How does an antibody grip a surface that is both acidic and greasy? This site, on a TusA family sulfurtransferase from Bacillota, mixes carboxylates with hydrophobic side chains across several strands and their loops. Covering the hydrophobic groups releases water, but burying a carboxylate is costly unless it finds a polar partner.

The target sequence is: MSEFLDCVGYICPVPVVKAQIKYKKIGIGECVTVISDHSCTPQGLKDGFKKYNCEITVEEDDGIWEITIKKLG

The starting antibody Fv is: VH: QVQLQESGPGLVKPSETLSLTCTVSGGFKHLGRLLRGWIRQPPGKGLEWIGSIDYDGLFYYNPSLKSRVTISVDTSKNQFSLKMNSMTAADTAVYYCARLLLSGQEDDPGRSSVLAWYWGQGTLVTVSS VL: QSALTQPPSVSGAPGQRVAISCTGSSANIGAGNNVHWYQQLPRTAPKLLIYGNTRRRSGVPDRFSGSQSGTSASLVITGLQPEDEADYFCQSYDSSSKTVVFGTGTKVTVL

The predicted pose of the binder on its target:
Amino acid sequence: MSEFLDCVGYICPVPVVKAQIKYKKIGIGECVTVISDHSCTPQGLKDGFKKYNCEITVEEDDGIWEITIKKLG
Amino acid sequence: QVQLQESGPGLVKPSETLSLTCTVSGGFKHLGRLLRGWIRQPPGKGLEWIGSIDYDGLFYYNPSLKSRVTISVDTSKNQFSLKMNSMTAADTAVYYCARLLLSGQEDDPGRSSVLAWYWGQGTLVTVSS
Amino acid sequence: QSALTQPPSVSGAPGQRVAISCTGSSANIGAGNNVHWYQQLPRTAPKLLIYGNTRRRSGVPDRFSGSQSGTSASLVITGLQPEDEADYFCQSYDSSSKTVVFGTGTKVTVL
């Protein structure tokens, strides 16, 4: 099932570790979505998911980042 | 930029029902996971939490208002609403809609962190006979 | 009442330091529930200033700082500026009443 992680208040690399744990439990075509208030999180997730076949999208508004990681294989 | 705008009547008679709508514009549609809520402020006084609704439709009420309050969501119009029954003069206040964060401490239930990240402009509601 | 207690007013000259206390109980701040701070300029909606006890929202000057100890929290403004004249509210969660609670509010006056 697709998963949602509220990571407001967590510093890097905590959101990355939490996202990796959830990612292992989702199926192909499903997503892990992360909400963060730390600017390091988008790049941390990109770096922490380099070895996976996934698509990462990042959106920001007013100090909140929404990062979606879609499992492709 | 996410913007919130309250709409509804500014005057309500005693015993009648208040109905307010918050229209959300700008920002990302993906922020639909954030909570939607209402806060009020009697003129010249402090802030009072009314309640919020989460992504799954669970409602978290101020216990003192729970019996009178309904919050609903219309995602197709990017709106959410407040209904408050049995209005009295004590309910005269500025009503704010808000988008809220719920800091997810999955393994620490004693660390609740509901906070209002985005606020509407506020709308004054006067209850007058 | 489950409101958090704040002084009604504090004042300071430009450049000075002011501190705003937020006093709670074992059911809210003392239960480990975070404290958030909102600034409300005259005739405007509140806006989030400090959250999670100490975190400044993006765009908030570093002369604003928050802290928490025991059952209380504090907002400190250093280098006080005329634009800091506003009402300030703390907010937490009360575990016994199971609701969000706000502080009573503090008016900051810049002399």

All structures and effects on binding described here come from computation, not experiment. Binder residues are marked VH or VL, and numbering runs sequentially along each chain. Each variant is compared with the parent, meaning the best design so far.

We begin with VH Phe28 to Leu and VL Arg57 to Trp. The phenylalanine, in CDR-H1, lies against target Glu59, Glu60, Asp61 and Glu66, while the arginine, in CDR-L2, forms a salt bridge with target Asp62. Predicted affinity decreases, and no reliable pose emerges. Losing the charge pair is a plausible cause, though either change could be responsible.

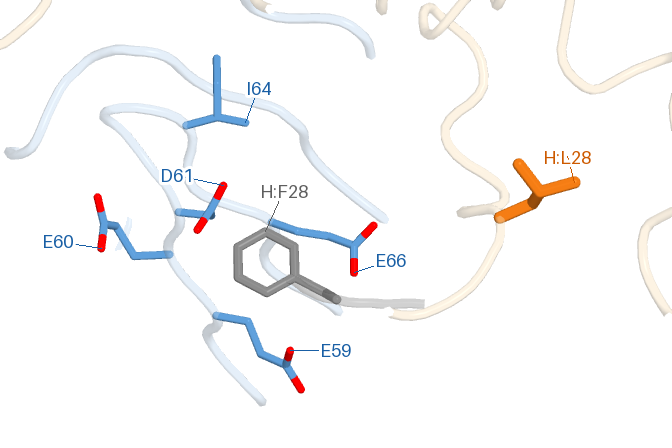
VH Phe28 to Leu is overlaid on the parent's pose near target Glu59, Glu60, Asp61 and Glu66, with the old side chain gray, the new one orange and the target blue. Throughout, dashed lines are the polar contacts of just the one model drawn; the text counts only contacts that most of the models share.

In CDR-H3, take VH Leu101 to Thr and VH Ser103 to Arg. The leucine touches target Val8, and the serine hydrogen-bonds to target Asp6 and the Val8 backbone. The variant ranks level with the parent and is not kept. Thr101 still meets Val8, and Arg103 rests against both target residues, so packing may compensate for the lost bonds.

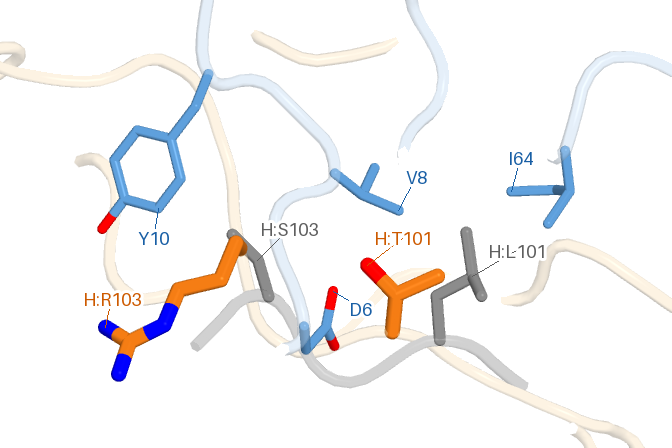
VH Leu101 to Thr and Ser103 to Arg appear with target Asp6, Val8, Tyr10 and Ile64.

Now VH Ser103 to Leu accompanies VH Trp117 to Arg. This CDR-H3 tryptophan covers target Ile64 and hydrogen-bonds to the backbone of target Asp62. The pair ranks worse and cannot be placed with confidence. Even beside acids, arginine may be a poor substitute for a ring on a hydrophobic spot.

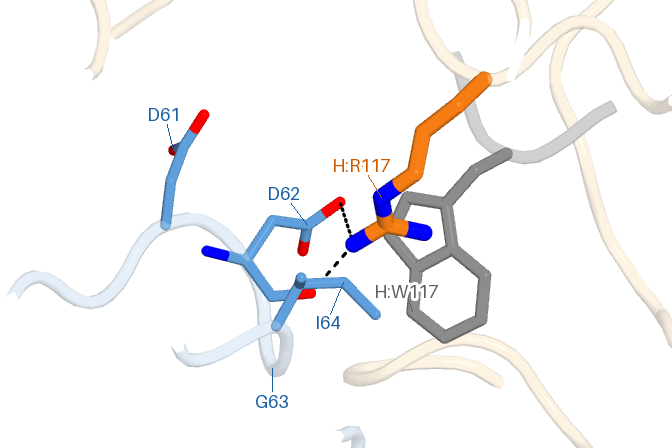
VH Trp117 to Arg is shown beside target Asp61, Asp62 and Ile64.

Consider VH Arg33 to Lys, in CDR-H1, with VH Tyr118 to Phe, in CDR-H3. The arginine leans on target Phe4, and the tyrosine hydrogen-bonds to the side chain and backbone of target Asp61. The result is a predicted loss, with uncertain geometry. The missing hydroxyl may matter, but its effect is not isolated.

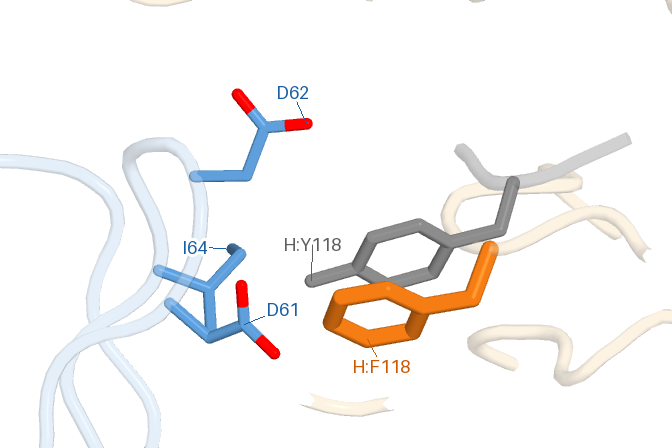
VH Tyr118 to Phe is drawn with target Asp61, Asp62 and Ile64.

VH Phe28 to Ser and VH Trp117 to Lys replace the rings lying on the target's acidic strands and its Ile64, respectively. This variant scores far below the parent and has no dependable pose. Neither new residue is likely to cover the surface as a ring does.

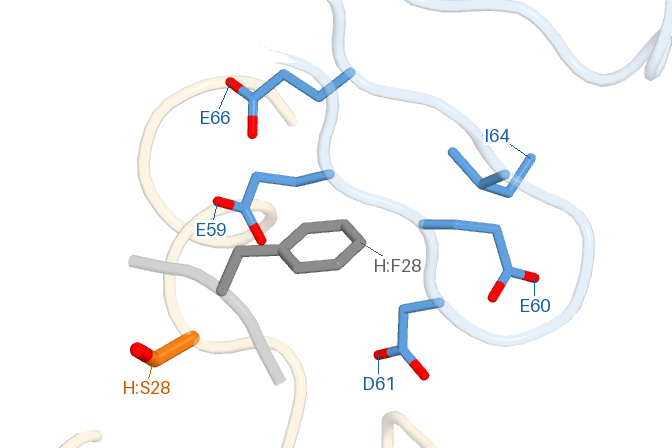
VH Phe28 to Ser appears near target Glu59, Glu60, Asp61 and Glu66.

Another variant combines VH Leu102 to Val with VH Trp117 to Gln. The CDR-H3 leucine only grazes target Asp6, whereas the tryptophan sits on target Ile64. Predicted affinity decreases sharply, and the complex is unresolved. With more contact to lose, the tryptophan is the likelier cause.

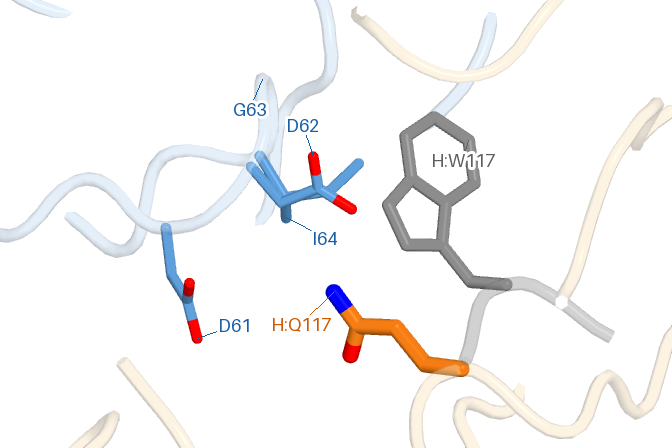
VH Trp117 to Gln is shown with target Asp61, Asp62 and Ile64.

Next come VH Phe28 to Arg, facing the target's acidic strands, and VH Gly104 to Leu, where CDR-H3 brushes target Tyr10. The ranking is about the same, so the parent stays. In a shifted pose, Arg28 hardly reaches target Glu59 and Leu104 has no lasting partner. VH Gly32 and Arg33 gain backbone hydrogen bonds to target Glu66, while VL Arg55 loses target Asp37 and His38. These gains and losses may cancel.

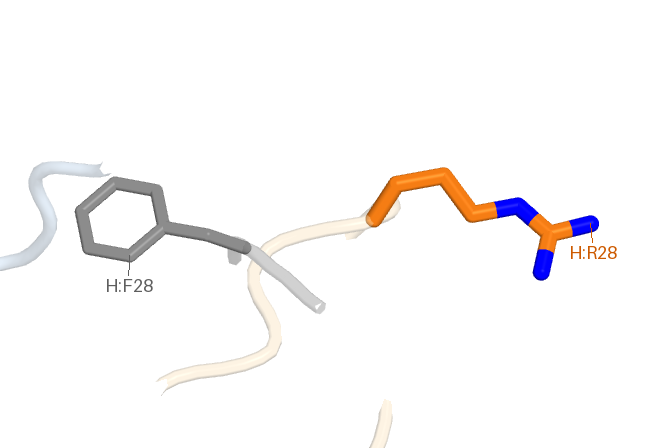
VH Phe28 to Arg is shown with the parent overlaid on the new pose.

VH Arg33 to Met and VH Gly104 to Phe alter the contact with target Phe4 and the faint one with target Tyr10. Predicted affinity is essentially unchanged, and neither is retained. Met33 lies against target Phe4, Leu5 and Ile35, while Phe104 merely skims Tyr10. This suggests that VH position 33 contributes through its long chain more than its charge.

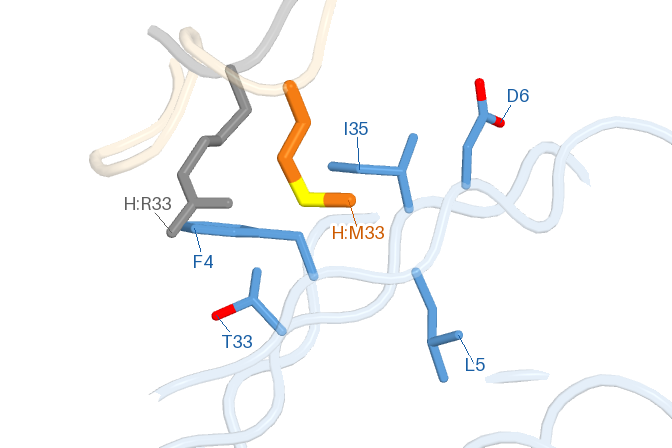
VH Arg33 to Met appears among target Phe4, Leu5, Thr33 and Ile35.

Now pair VH Ser103 to Thr, beside target Asp6 and Val8, with VL Tyr51 to Asp. This framework tyrosine both touches and hydrogen-bonds to target Asp37. A large predicted loss follows, without a trustworthy pose. Repulsion between the new carboxylate and Asp37 is a reasonable explanation, although the threonine may contribute.

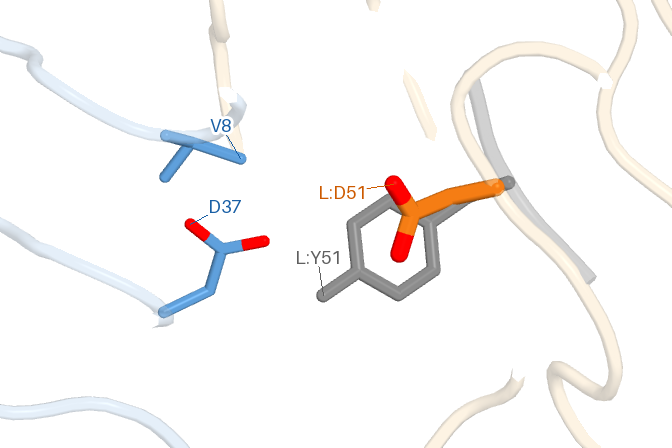
VL Tyr51 to Asp is overlaid on the parent's pose beside target Val8 and Asp37.

Within CDR-H3, VH Asp107 to Gly joins VH Trp117 to Gln. The aspartate has no persistent target contact, while the tryptophan meets target Asp62 and Ile64. The variant ranks far worse, and its placement is uncertain. Every variant lacking this tryptophan has lost ground, which argues that the ring matters.

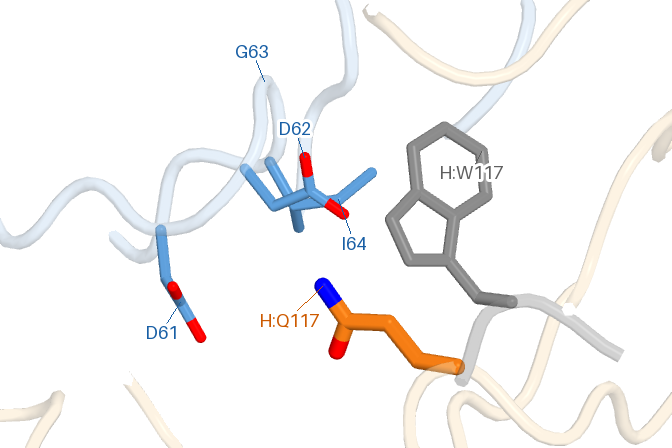
VH Trp117 to Gln is drawn against target Asp61 through Ile64.

VH Leu102 to Tyr and VH Ser103 to Asn change a glancing contact with target Asp6 and the hydrogen bonds to target Asp6 and Val8. The variant roughly ties with the parent, which stays. Tyr102 remains marginal, and Asn103 rests on Val8. The serine's bonds again appear replaceable.

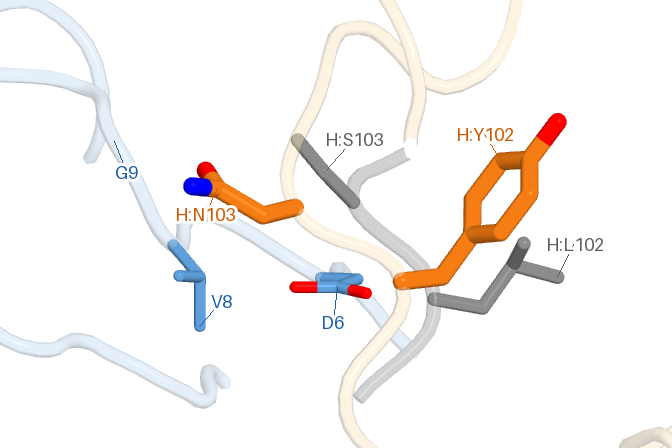
VH Leu102 to Tyr and Ser103 to Asn appear with target Asp6, Val8 and Gly9.

Take VH His30 to Arg, in CDR-H1, with VH Ser113 to Ile, in CDR-H3. The histidine lies against target Glu66, and the serine has no regular partner on the target. Predicted affinity increases, and this variant becomes the parent. Arg30 hydrogen-bonds to the backbone of target Glu60, while Ile113 makes no stable contact. The backbones of VH Leu31 and Gly32 now bond to target Glu59 and Glu66, respectively, and Leu31 reaches target Ile64. VH Gln1 and Phe28 give up contacts. The gain may come from this reseating of CDR-H1, though neither change is tested alone.

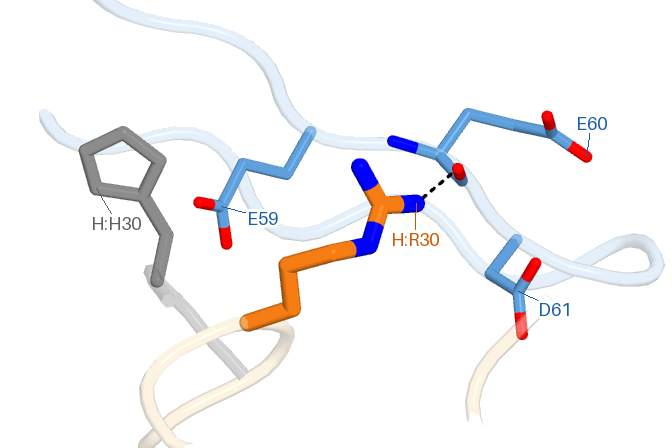
VH His30 to Arg is shown near target Glu59, Glu60 and Asp61, with the earlier binder overlaid on the new pose.

From this parent come VH Gly32 to Arg and VL Asn34 to Arg. The glycine's backbone bonds to target Glu66, and the CDR-L1 asparagine has no consistent contact. The variant scores far below the parent, with no convincing pose. Perhaps a side chain at VH position 32 crowds the backbone's close approach, whatever its charge.

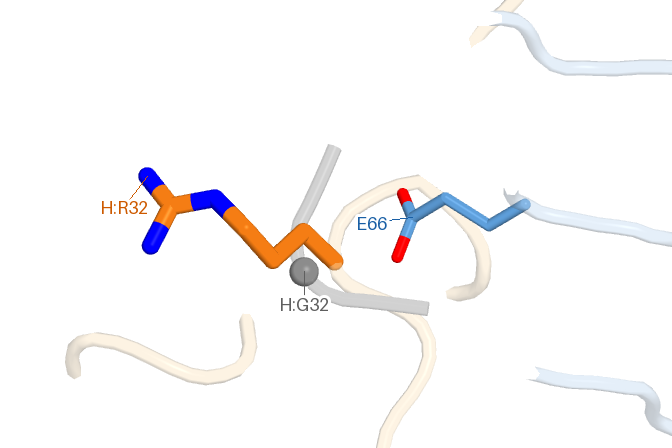
VH Gly32 to Arg appears beside target Glu66.

VH Asp56 to Ser, in CDR-H2, and VH Pro109 to Asp, in CDR-H3, both alter residues without sustained target contact. The result is a large predicted gain, and both are carried forward in the new parent. Neither new residue engages the target. Elsewhere, VH Arg30 gains a salt bridge with target Glu59, and VH Leu102 settles onto target Phe4 and Asp6. Some contacts go, including the bond from VH Ser103 to Asp6. Altered loop shape could be involved, but the contacts offer no direct explanation.

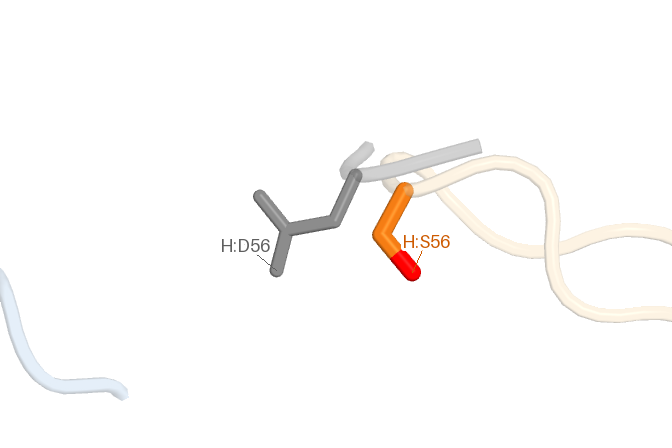
VH Asp56 to Ser is shown with no target residue near enough to draw.

Now consider VH Phe28 to Ser with VH Ser103 to Val. In this parent, the phenylalanine has no firm contact and the serine just brushes target Asp6 and Val8. Predicted affinity decreases greatly. Ser28 hydrogen-bonds to target Glu59 and Val103 meets Val8, but VH Arg30, Leu102 and Gly104 lose contacts with target Glu60, Phe4 and Asp6, respectively. New local contacts may come at the expense of more useful ones nearby.

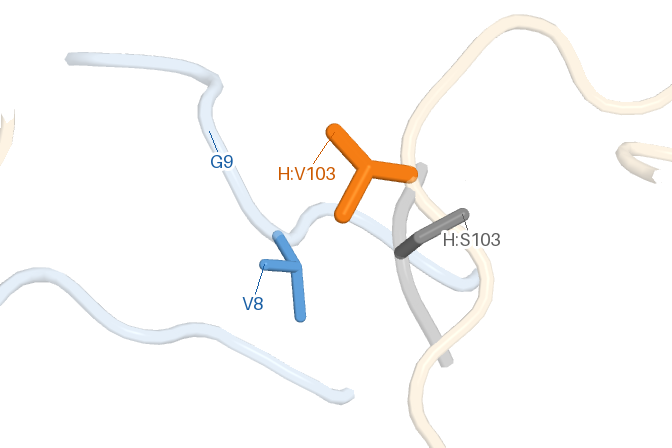
VH Ser103 to Val is drawn with target Val8 and Gly9.

VH Gly32 to Arg, at the backbone link to target Glu66, is next combined with VH Ser103 to Val, at the light contact with target Asp6 and Val8. This ranks far worse and yields no clear pose. Both changes have appeared in other large losses, so either may be at fault.

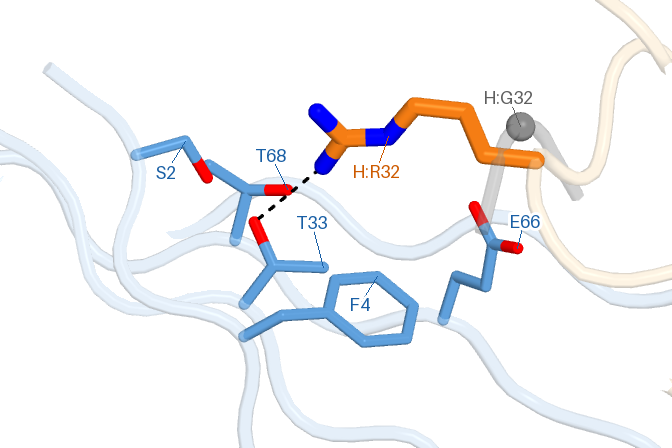
VH Gly32 to Arg appears among target Phe4, Thr33, Glu66 and Thr68.

VH Leu34 to Met changes a CDR-H1 residue that skims target Ile35 and Ile64, and VH Gln105 to Asp changes a CDR-H3 residue that grazes target Asp6. Together they give a large predicted loss, leaving the binding geometry undetermined. An added carboxylate near Asp6 may be repelled, though the methionine cannot be cleared.

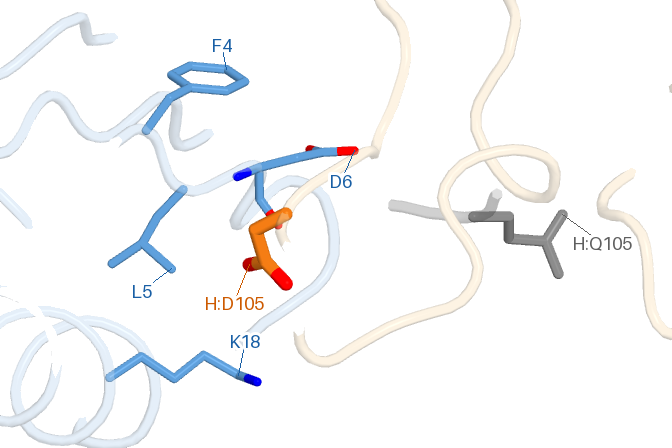
VH Gln105 to Asp is overlaid on the parent's pose near target Phe4, Leu5, Asp6 and Lys18.

The best design carries four VH changes: His30 to Arg, Asp56 to Ser, Pro109 to Asp and Ser113 to Ile. Its predicted affinity is far above that of the start, and its interface is modelled with moderate confidence.

Its sequence is: VH: QVQLQESGPGLVKPSETLSLTCTVSGGFKRLGRLLRGWIRQPPGKGLEWIGSIDYSGLFYYNPSLKSRVTISVDTSKNQFSLKMNSMTAADTAVYYCARLLLSGQEDDDGRSIVLAWYWGQGTLVTVSS VL: QSALTQPPSVSGAPGQRVAISCTGSSANIGAGNNVHWYQQLPRTAPKLLIYGNTRRRSGVPDRFSGSQSGTSASLVITGLQPEDEADYFCQSYDSSSKTVVFGTGTKVTVL

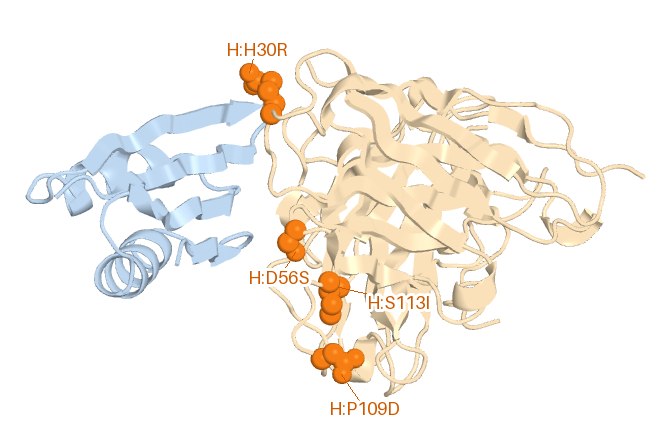
The whole final complex shows the target in pale blue, the binder in pale orange and the changed side chains as orange spheres.

For this target, the predictions favor hydrophobic cover bordered by partners for the acids. VH Leu31, Leu101 and Trp117 cover target Ile64, with Leu101 also reaching target Val8, and a large aromatic ring appears preferred at VH position 117. Target Phe4 takes VH Leu102 and a long side chain at VH position 33, where methionine is tolerated in the starting design.

Among the acids, the predictions favor well-placed arginines: VH Arg30 for target Glu59, VL Arg55 for target Asp37 and VL Arg57 for target Asp62. VH Tyr118 and VL Tyr51 supply hydrogen bonds to target Asp61 and Asp37. The backbone of VH residues 31 to 33 bonds to target Glu59 and Glu66, and that of VH Gly104 to target Asp6.

Since the changes come in pairs, the cautions are provisional. The predictions disfavor polar replacements for VH Trp117, arginine in place of VH Gly32, valine at VH position 103, and new carboxylates facing target Asp6 or Asp37. They also favor keeping VH Ser56 and Asp109 together, although neither holds the target directly.